# Side-chain edits in a nanobody against TusB

Covering a surface rich in aromatic and aliphatic side chains means displacing water without stranding the polar groups among them. This site on TusB, a sulfurtransferase complex subunit from a Thorarchaeota archaeon, poses that problem across a helix and neighbouring strands. All structures and outcomes are computational predictions, not experimental measurements.

Target sequence: MKVVLVKVLIWISDECKSLFEVVDGIKKSGNEVGLLLVQDGVFQADKGNPCSKGVMKLGVPVYAARPHVQERGLEGRLTPGVSLVDFGDMVDLAMDKYEMIVSL

Starting nanobody: QVQLVESGGGLVQAGGSLRLACIASGRTLDFDILAWFRQAPGKEREFVAAIFVLFGATYYGESVKGRFTISRDNAKNTVYLQMNRLKPEDTAVYFCAAVRIVPPGAPLTSRQGFWGQGTQVTVSS

Folding the sequences together gives this model.
């Protein structure tokens, strides 16, 4: 029998946080991981932020809350590959695309 | 075990109002996201409104903005959807949804999103 795959969405509100060990551990257990950047966490999608390279190197889907990006003036500064989502999309991610939502 | 129960649906004339309630049985309504969705026959589920507790923010779908209001009453463990100026196109089954965000170390087998069974709203012309 194979281990049941869990789709995990990591909810990130800190603008500079090391995620590698947590994400790597979840992936090695056969689970899927996505990242949702909210509030100050959206600064991790700012291409001028030294921490943003670490986030993109994780090799998982990265989403950022559009209202929070707009409030912080980051629309023209986003790292390529980040998906902007509205609040309705965030609920759909939490309810449909992912099964477990973890804050860090 | 959490079960979300919607109430307040029914038949109403166009231009009327209804107030839907969603109550979590078995524990406090202690969720990080509270939302309403709706689904009309033959259509995909549509986002209606949400409270993001962590942000202190509410958000509405474009088709209901200005007419619907989401709120919660922590003392009653209830989330509400006040629906004003109802139109026939608001006819749908309305679903409550809730999400709990867990800290690191929680069991990865835990399910943290919950749906209610839905309540029918019918708006006649």

Each chain is numbered sequentially, without an antibody numbering scheme. Residues belong to the binder unless marked as the target's. Initially, CDR2 lies against target Trp11 and Phe87, CDR3 follows the strand around target Ile101, and the framework meets the helix bearing target Val91 and Met95. Each round edits the reference, meaning the leading design at that point, and is compared with it.

## Round 1

The combination p.Ile101Met/p.Ala106Arg/p.Phe114Met is expected to hurt binding. In CDR3, Met101 still reaches target Trp11, Ile101 and Ser103 but loses target Val102, while Arg106 gives up a marginal contact with target Met100. Flexible methionine may fit less snugly than branched isoleucine, though no edit is isolated.

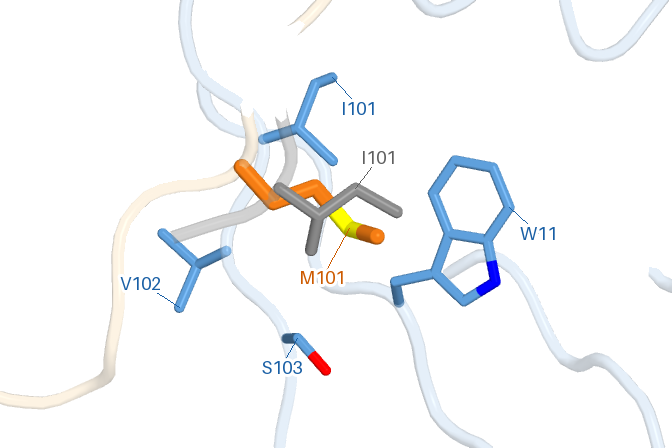
Close-up of p.Ile101Met near target Trp11, Ile101, Val102 and Ser103, with the old side chain gray, the new one orange and target residues blue. Throughout, dashed lines are the polar contacts of just the one model drawn; the description keeps to bonds found in a majority of the models.

## Round 2

With p.Ile33Lys/p.Phe55Met, binding is expected to be hurt severely. Originally, CDR1 Ile33 touches target Trp11, and CDR2 Phe55 fills a pocket of target Trp11, Val38, Gln39, His68, Phe87 and Met90. The variant cannot be placed reliably, so blaming the added charge or the lost ring remains conjecture.

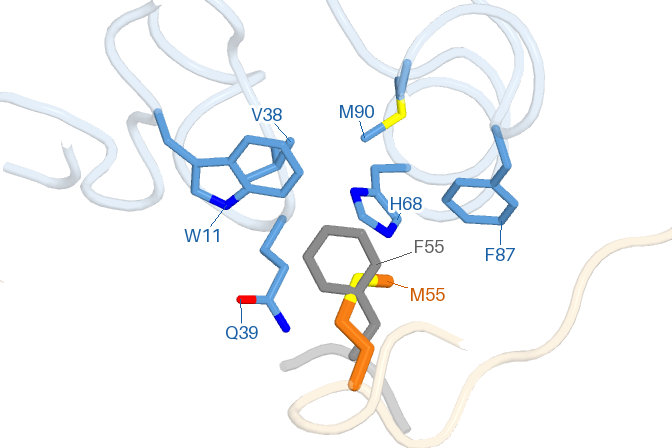
The p.Phe55Met edit, overlaid on the earlier design's pose, near target Trp11, His68 and Phe87.

## Round 3

The edits p.Leu54Ile/p.Pro104Val/p.Thr109Gly are expected to help, and become the reference. Ile54 stays against target Trp11, and Gly109 grazes target Val6 and Met100. Val104 keeps proline's contact with target Leu104, adds target Val102 and forms a backbone hydrogen bond with target Ser103. Valine has the amide hydrogen that proline lacks, plausibly extending the pairing with the target strand.

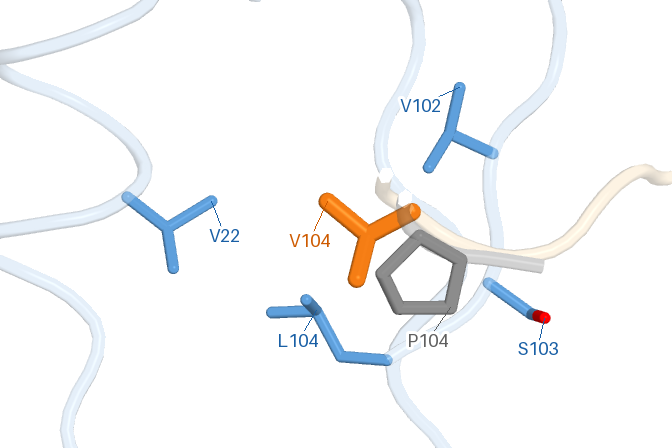
The p.Pro104Val edit beside target Val102, Ser103 and Leu104.

## Round 4

Introducing p.Phe55Leu/p.Pro103Tyr/p.Gly109Ile is expected to hurt. Leu55 remains in the pocket but falls short of target Val38 and Met90. Tyr103 leans on target Ser103, and Ile109 only brushes target Met100. Replacing proline and glycine could also disturb the shape of CDR3, so the cause is unresolved.

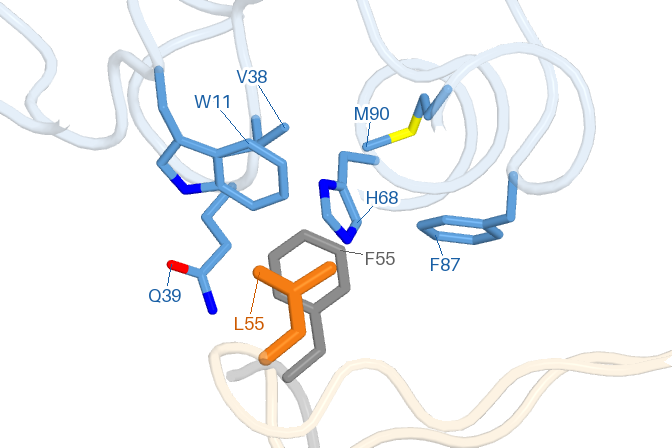
The p.Phe55Leu edit among target Trp11, Val38, Phe87 and Met90.

## Round 5

The set p.Tyr59Val/p.Ile101Asn/p.Arg111Ile is expected to hurt greatly. In the reference, CDR2 Tyr59 meets target Phe87, Ile101 meets target Trp11 and Ile101, and Arg111 hydrogen-bonds to the backbone of target Met95. No dependable model of the variant emerges, although polar asparagine seems ill suited to such oily surroundings.

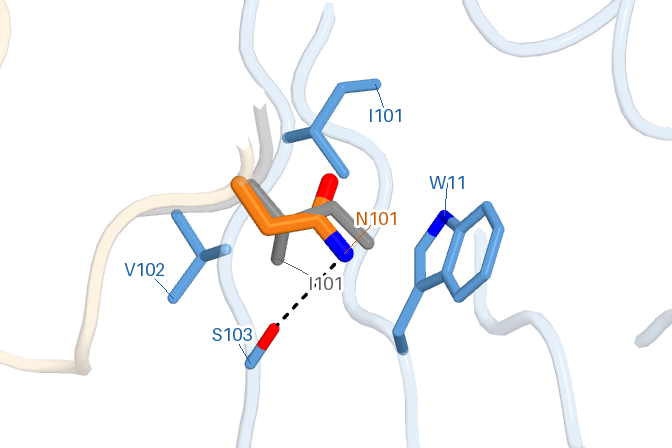
The p.Ile101Asn edit near target Trp11, Ile101 and Ser103.

## Round 6

The pair p.Tyr59Trp/p.Arg111Tyr is expected to make little difference, and the reference stands. Trp59 retains target Phe87 and extends to target Pro67 and Asp86. Tyr111 trades the hydrogen bond to target Met95 for contact with target Glu99. Gains and losses may cancel, or both positions may tolerate these rings.

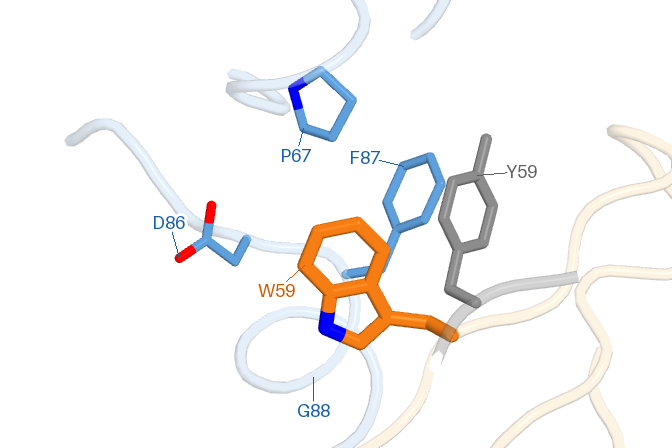
The p.Tyr59Trp edit beside target Pro67, Asp86 and Phe87.

## Round 7

No appreciable change is expected from p.Val104Trp/p.Gly109Ile, which is not retained. Trp104 loses target Val102 and gains target Val22 and Ile26, while Ile109 makes no lasting contact. The backbone bond to target Ser103 survives, suggesting that it matters more than side-chain size.

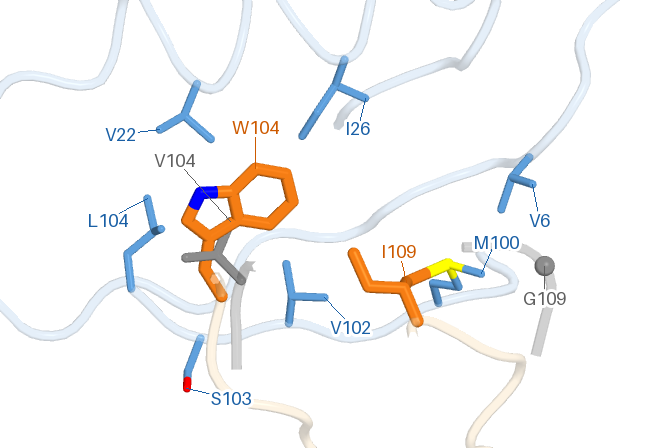
The p.Val104Trp/p.Gly109Ile edits with target Val6, Val22, Ile26, Met100 and Ser103.

## Round 8

Together, p.Phe52Val/p.Gly113Arg are expected to hurt. In CDR2, Val52 abandons phenylalanine's contacts with target Trp11, Phe87, Met90 and Val91. Arg113 gains hydrogen bonds to the backbone of target Met95 and Tyr98, and Gln112 gains one to target Ile101. These apparently cannot repay the lost nonpolar burial.

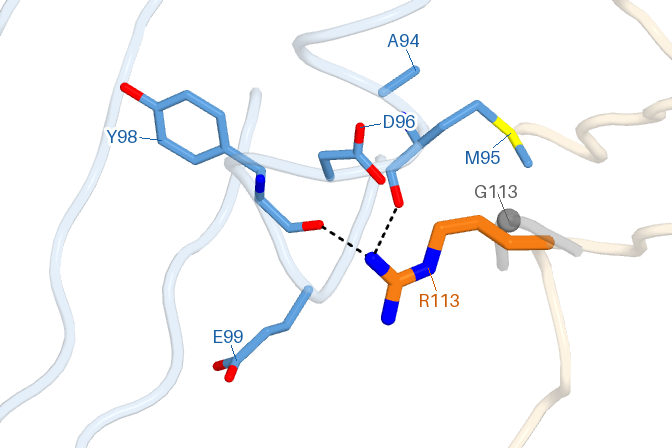
The p.Gly113Arg edit near target Met95, Tyr98 and Glu99.

## Round 9

Binding is expected to be hurt by p.Tyr59His/p.Arg100Asn/p.Leu108Val. His59 still meets target Phe87, position 100 stays peripheral, and Val108 shifts from target Met100 to Val6. Smaller side chains may bury less surface, but the contacts offer no clear explanation.

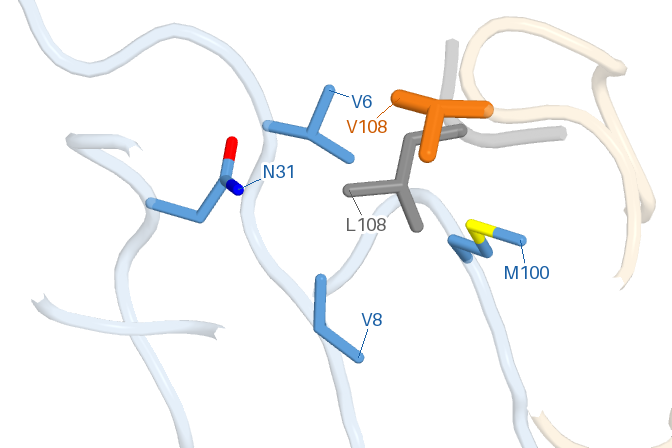
The p.Leu108Val edit near target Val6, Val8 and Met100.

## Round 10

The variant p.Phe55Lys/p.Tyr59Arg/p.Ile101Met is expected to hurt binding. Of the pocket residues, Lys55 keeps only target Gln39, probably because a charged chain suits the nonpolar lining poorly. Arg59 and Met101 retain their partners, but Ile54 leaves target Trp11 and Val104 loses its backbone bond.

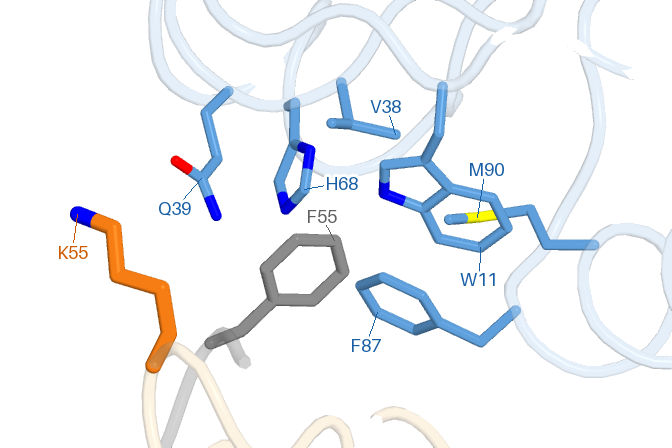
The p.Phe55Lys edit among target Trp11, Gln39, His68 and Phe87.

## Round 11

For p.Ile33Asp/p.Phe55Thr/p.Phe114Tyr, the expectation is that binding is badly hurt. Asp33 scarcely reaches target Trp11, and Thr55 exchanges the pocket contacts for a hydrogen bond to target Gln39. Tyr114 remains marginal. Framework contacts shift, and Arg45 loses its salt bridge to target Asp96. Polar replacements around the target's tryptophan likely unseat the binder.

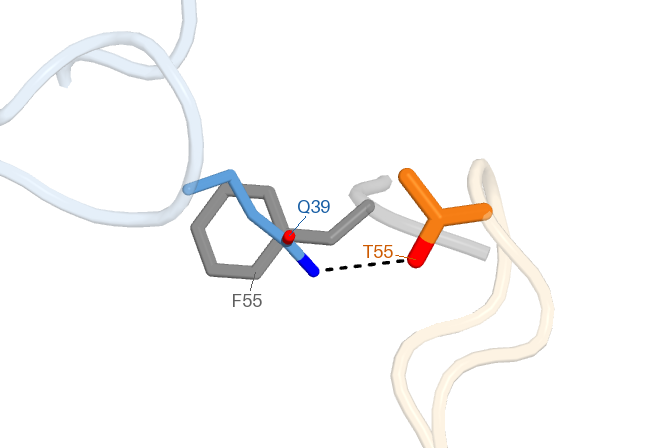
The p.Phe55Thr edit and target Gln39, with the old binder overlaid on the new pose.

## Round 12

The edits p.Thr28Asp/p.Ala106Thr/p.Ser110Lys are expected to help and are carried forward. Asp28 in CDR1 stays clear of the target, Thr106 skims target Met100, and Lys110 skims target Glu99 and Met100, all as before. Unedited Leu108 gains target Val8. Loop adjustment or attraction between Lys110 and target Glu99 might contribute, but the contacts explain little.

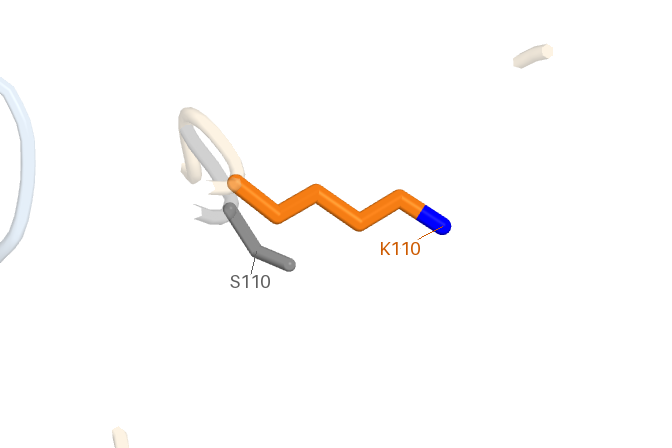
The p.Ser110Lys edit, with no target residue near enough to be drawn.

## Round 13

With p.Val99Ile/p.Val104Thr/p.Gly113Ser, expected binding is essentially unchanged, so the reference stays. Ile99 keeps target Ala94, Met95 and Ile101, and Ser113 settles against target Met95. Thr104 loses target Val22 and Val102 but preserves the backbone bond to target Ser103 and adds another hydrogen bond there, which may compensate.

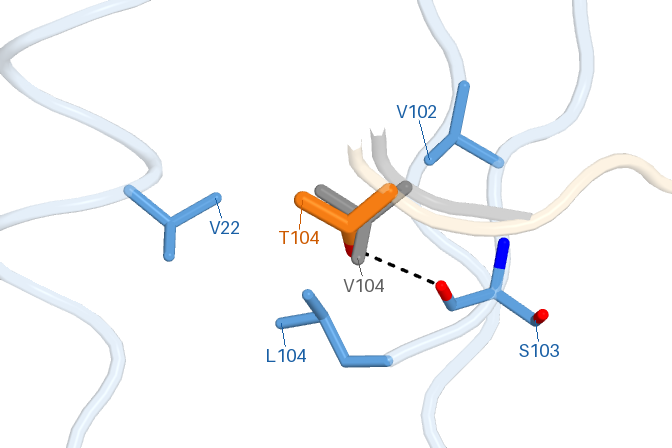
The p.Val104Thr edit beside target Val22, Val102, Ser103 and Leu104.

## Round 14

The set p.Leu29Thr/p.Phe55Leu/p.Arg111Lys is expected neither to help nor to hurt, and is dropped. Leu55 again misses target Val38 and Met90, and Ile33 slips off target Trp11. Thr29 stays away from the target, while Lys111 grazes target Glu99. Leucine thus appears tolerable in the pocket, pointing to the accompanying edits in round 4.

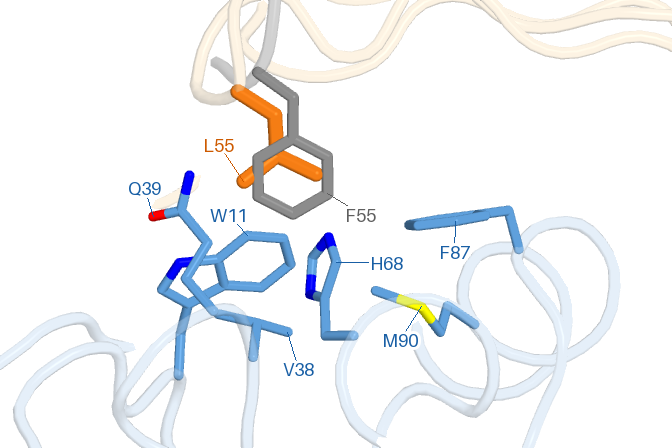
The p.Phe55Leu edit among target Trp11, Gln39, His68 and Phe87.

## Round 15

Combining p.Ile54Tyr/p.Tyr59Met/p.Leu108Ser is expected to hurt substantially. Tyr54 leaves target Trp11 to hydrogen-bond with target Ser13, while Met59 still meets target Phe87. Ser108 loses leucine's hold on target Val8 and Met100. Thinner nonpolar coverage in both CDR2 and CDR3 is a plausible cause.

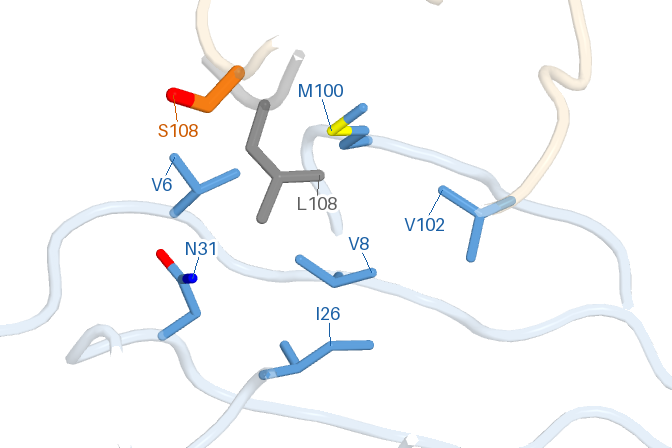
The p.Leu108Ser edit near target Val6, Val8 and Met100.

## Round 16

The edits p.Ile101Leu/p.Val104Arg/p.Leu108Tyr are expected to hurt heavily. Leu101 loses target Ser103, and Tyr108 moves from target Val8 and Met100 to Val6. Arg104 loses its nonpolar partners and the backbone bond that valine, tryptophan and threonine can all make here. This end of CDR3 seemingly peels away from the strand.

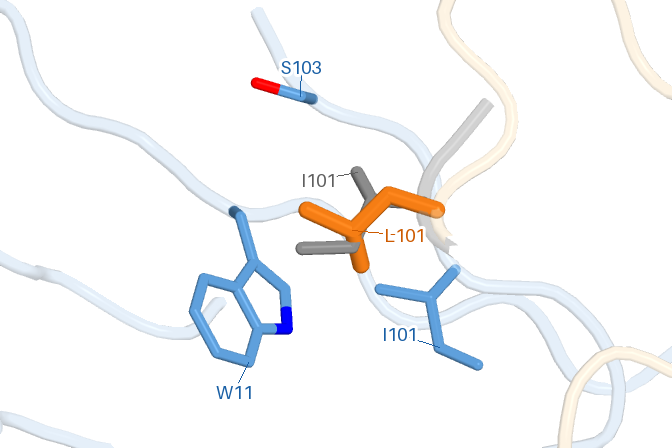
The p.Ile101Leu edit beside target Trp11, Ile101 and Ser103.

## Round 17

Expected binding is hurt sharply by p.Phe52Gln/p.Ile101Pro/p.Arg111Glu. Gln52 hydrogen-bonds to target Gln39 and His68 and keeps target Phe87, but releases target Trp11, Met90 and Val91. Ile54 and Phe55 also leave target Trp11. Pro101 retains its partners, and Glu111 has none. As in round 8, new hydrogen bonds seem a poor exchange for the ring.

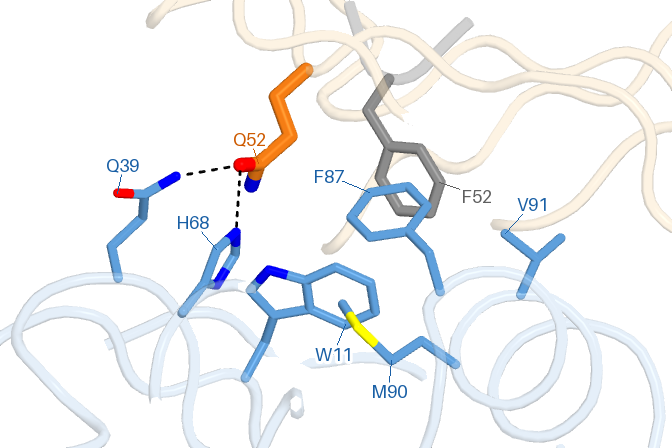
The p.Phe52Gln edit among target Trp11, Gln39, His68, Phe87 and Val91.

## Round 18

The pair p.Val102His/p.Gln112Ser is expected to help and becomes the reference. His102 preserves backbone bonds with target Ile101 and Ser103 while its side chain turns from target Val102 to Met100. Ser112 keeps target Met100 and adds hydrogen bonds to the backbone of target Glu99 and Ile101. Closer strand pairing apparently outweighs Phe52 leaving target Trp11 and Leu108 leaving target Val8 and Met100.

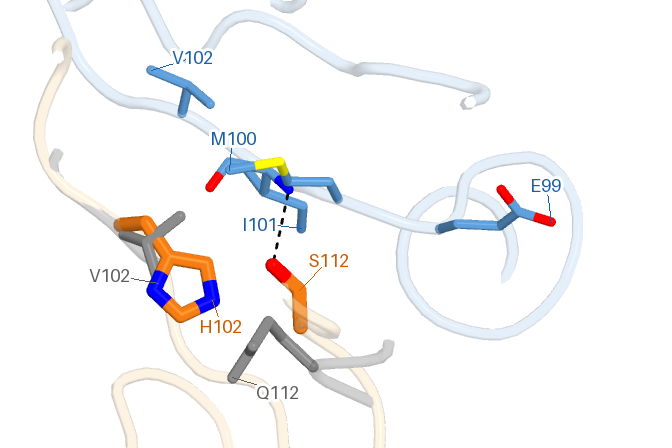
The p.Val102His/p.Gln112Ser edits beside target Glu99, Met100, Ile101 and Val102.

## What the predictions favor

The best design overall carries the edits of rounds 3, 12 and 18. Its interface is modelled with confidence, and its predicted binding is far better than at the start.

Final nanobody: QVQLVESGGGLVQAGGSLRLACIASGRDLDFDILAWFRQAPGKEREFVAAIFVIFGATYYGESVKGRFTISRDNAKNTVYLQMNRLKPEDTAVYFCAAVRIHPVGTPLGKRSGFWGQGTQVTVSS

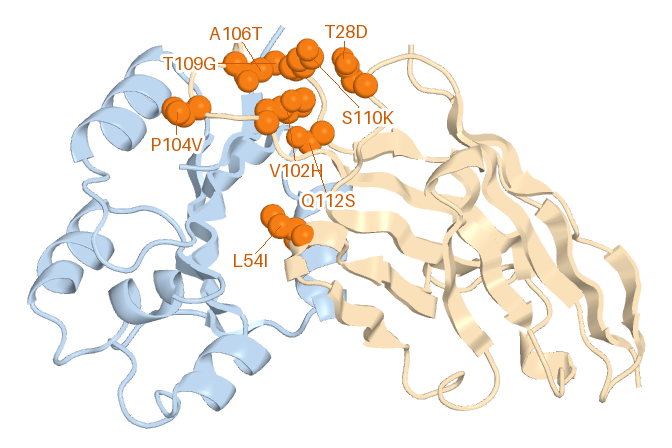
The whole final complex, with the target pale blue, the binder pale orange and side chains that differ from the start as orange spheres.

Because edits came in groups, individual preferences are inferences. Around target Trp11 and Phe87, the predictions favor nonpolar coverage: aliphatic residues at 33, 54 and 101, phenylalanine at 52, phenylalanine or leucine at 55, and a large aromatic at 59. Against the helix, Phe37, Phe47, Ala97, Val99 and Trp115 supply further nonpolar contact, with Arg45 pairing with target Asp96.

Along target Glu99 to Ser103, the predictions favor backbone hydrogen bonding from His102, Ser112 and an uncharged residue other than proline at 104. They disfavor designs that put charged or polar groups at 33, 52 or 55, remove the ring at 52, replace Ile101 or Leu108 with the alternatives tried, or bring arginine to 104. New hydrogen bonds look most useful when the nonpolar core stays largely covered.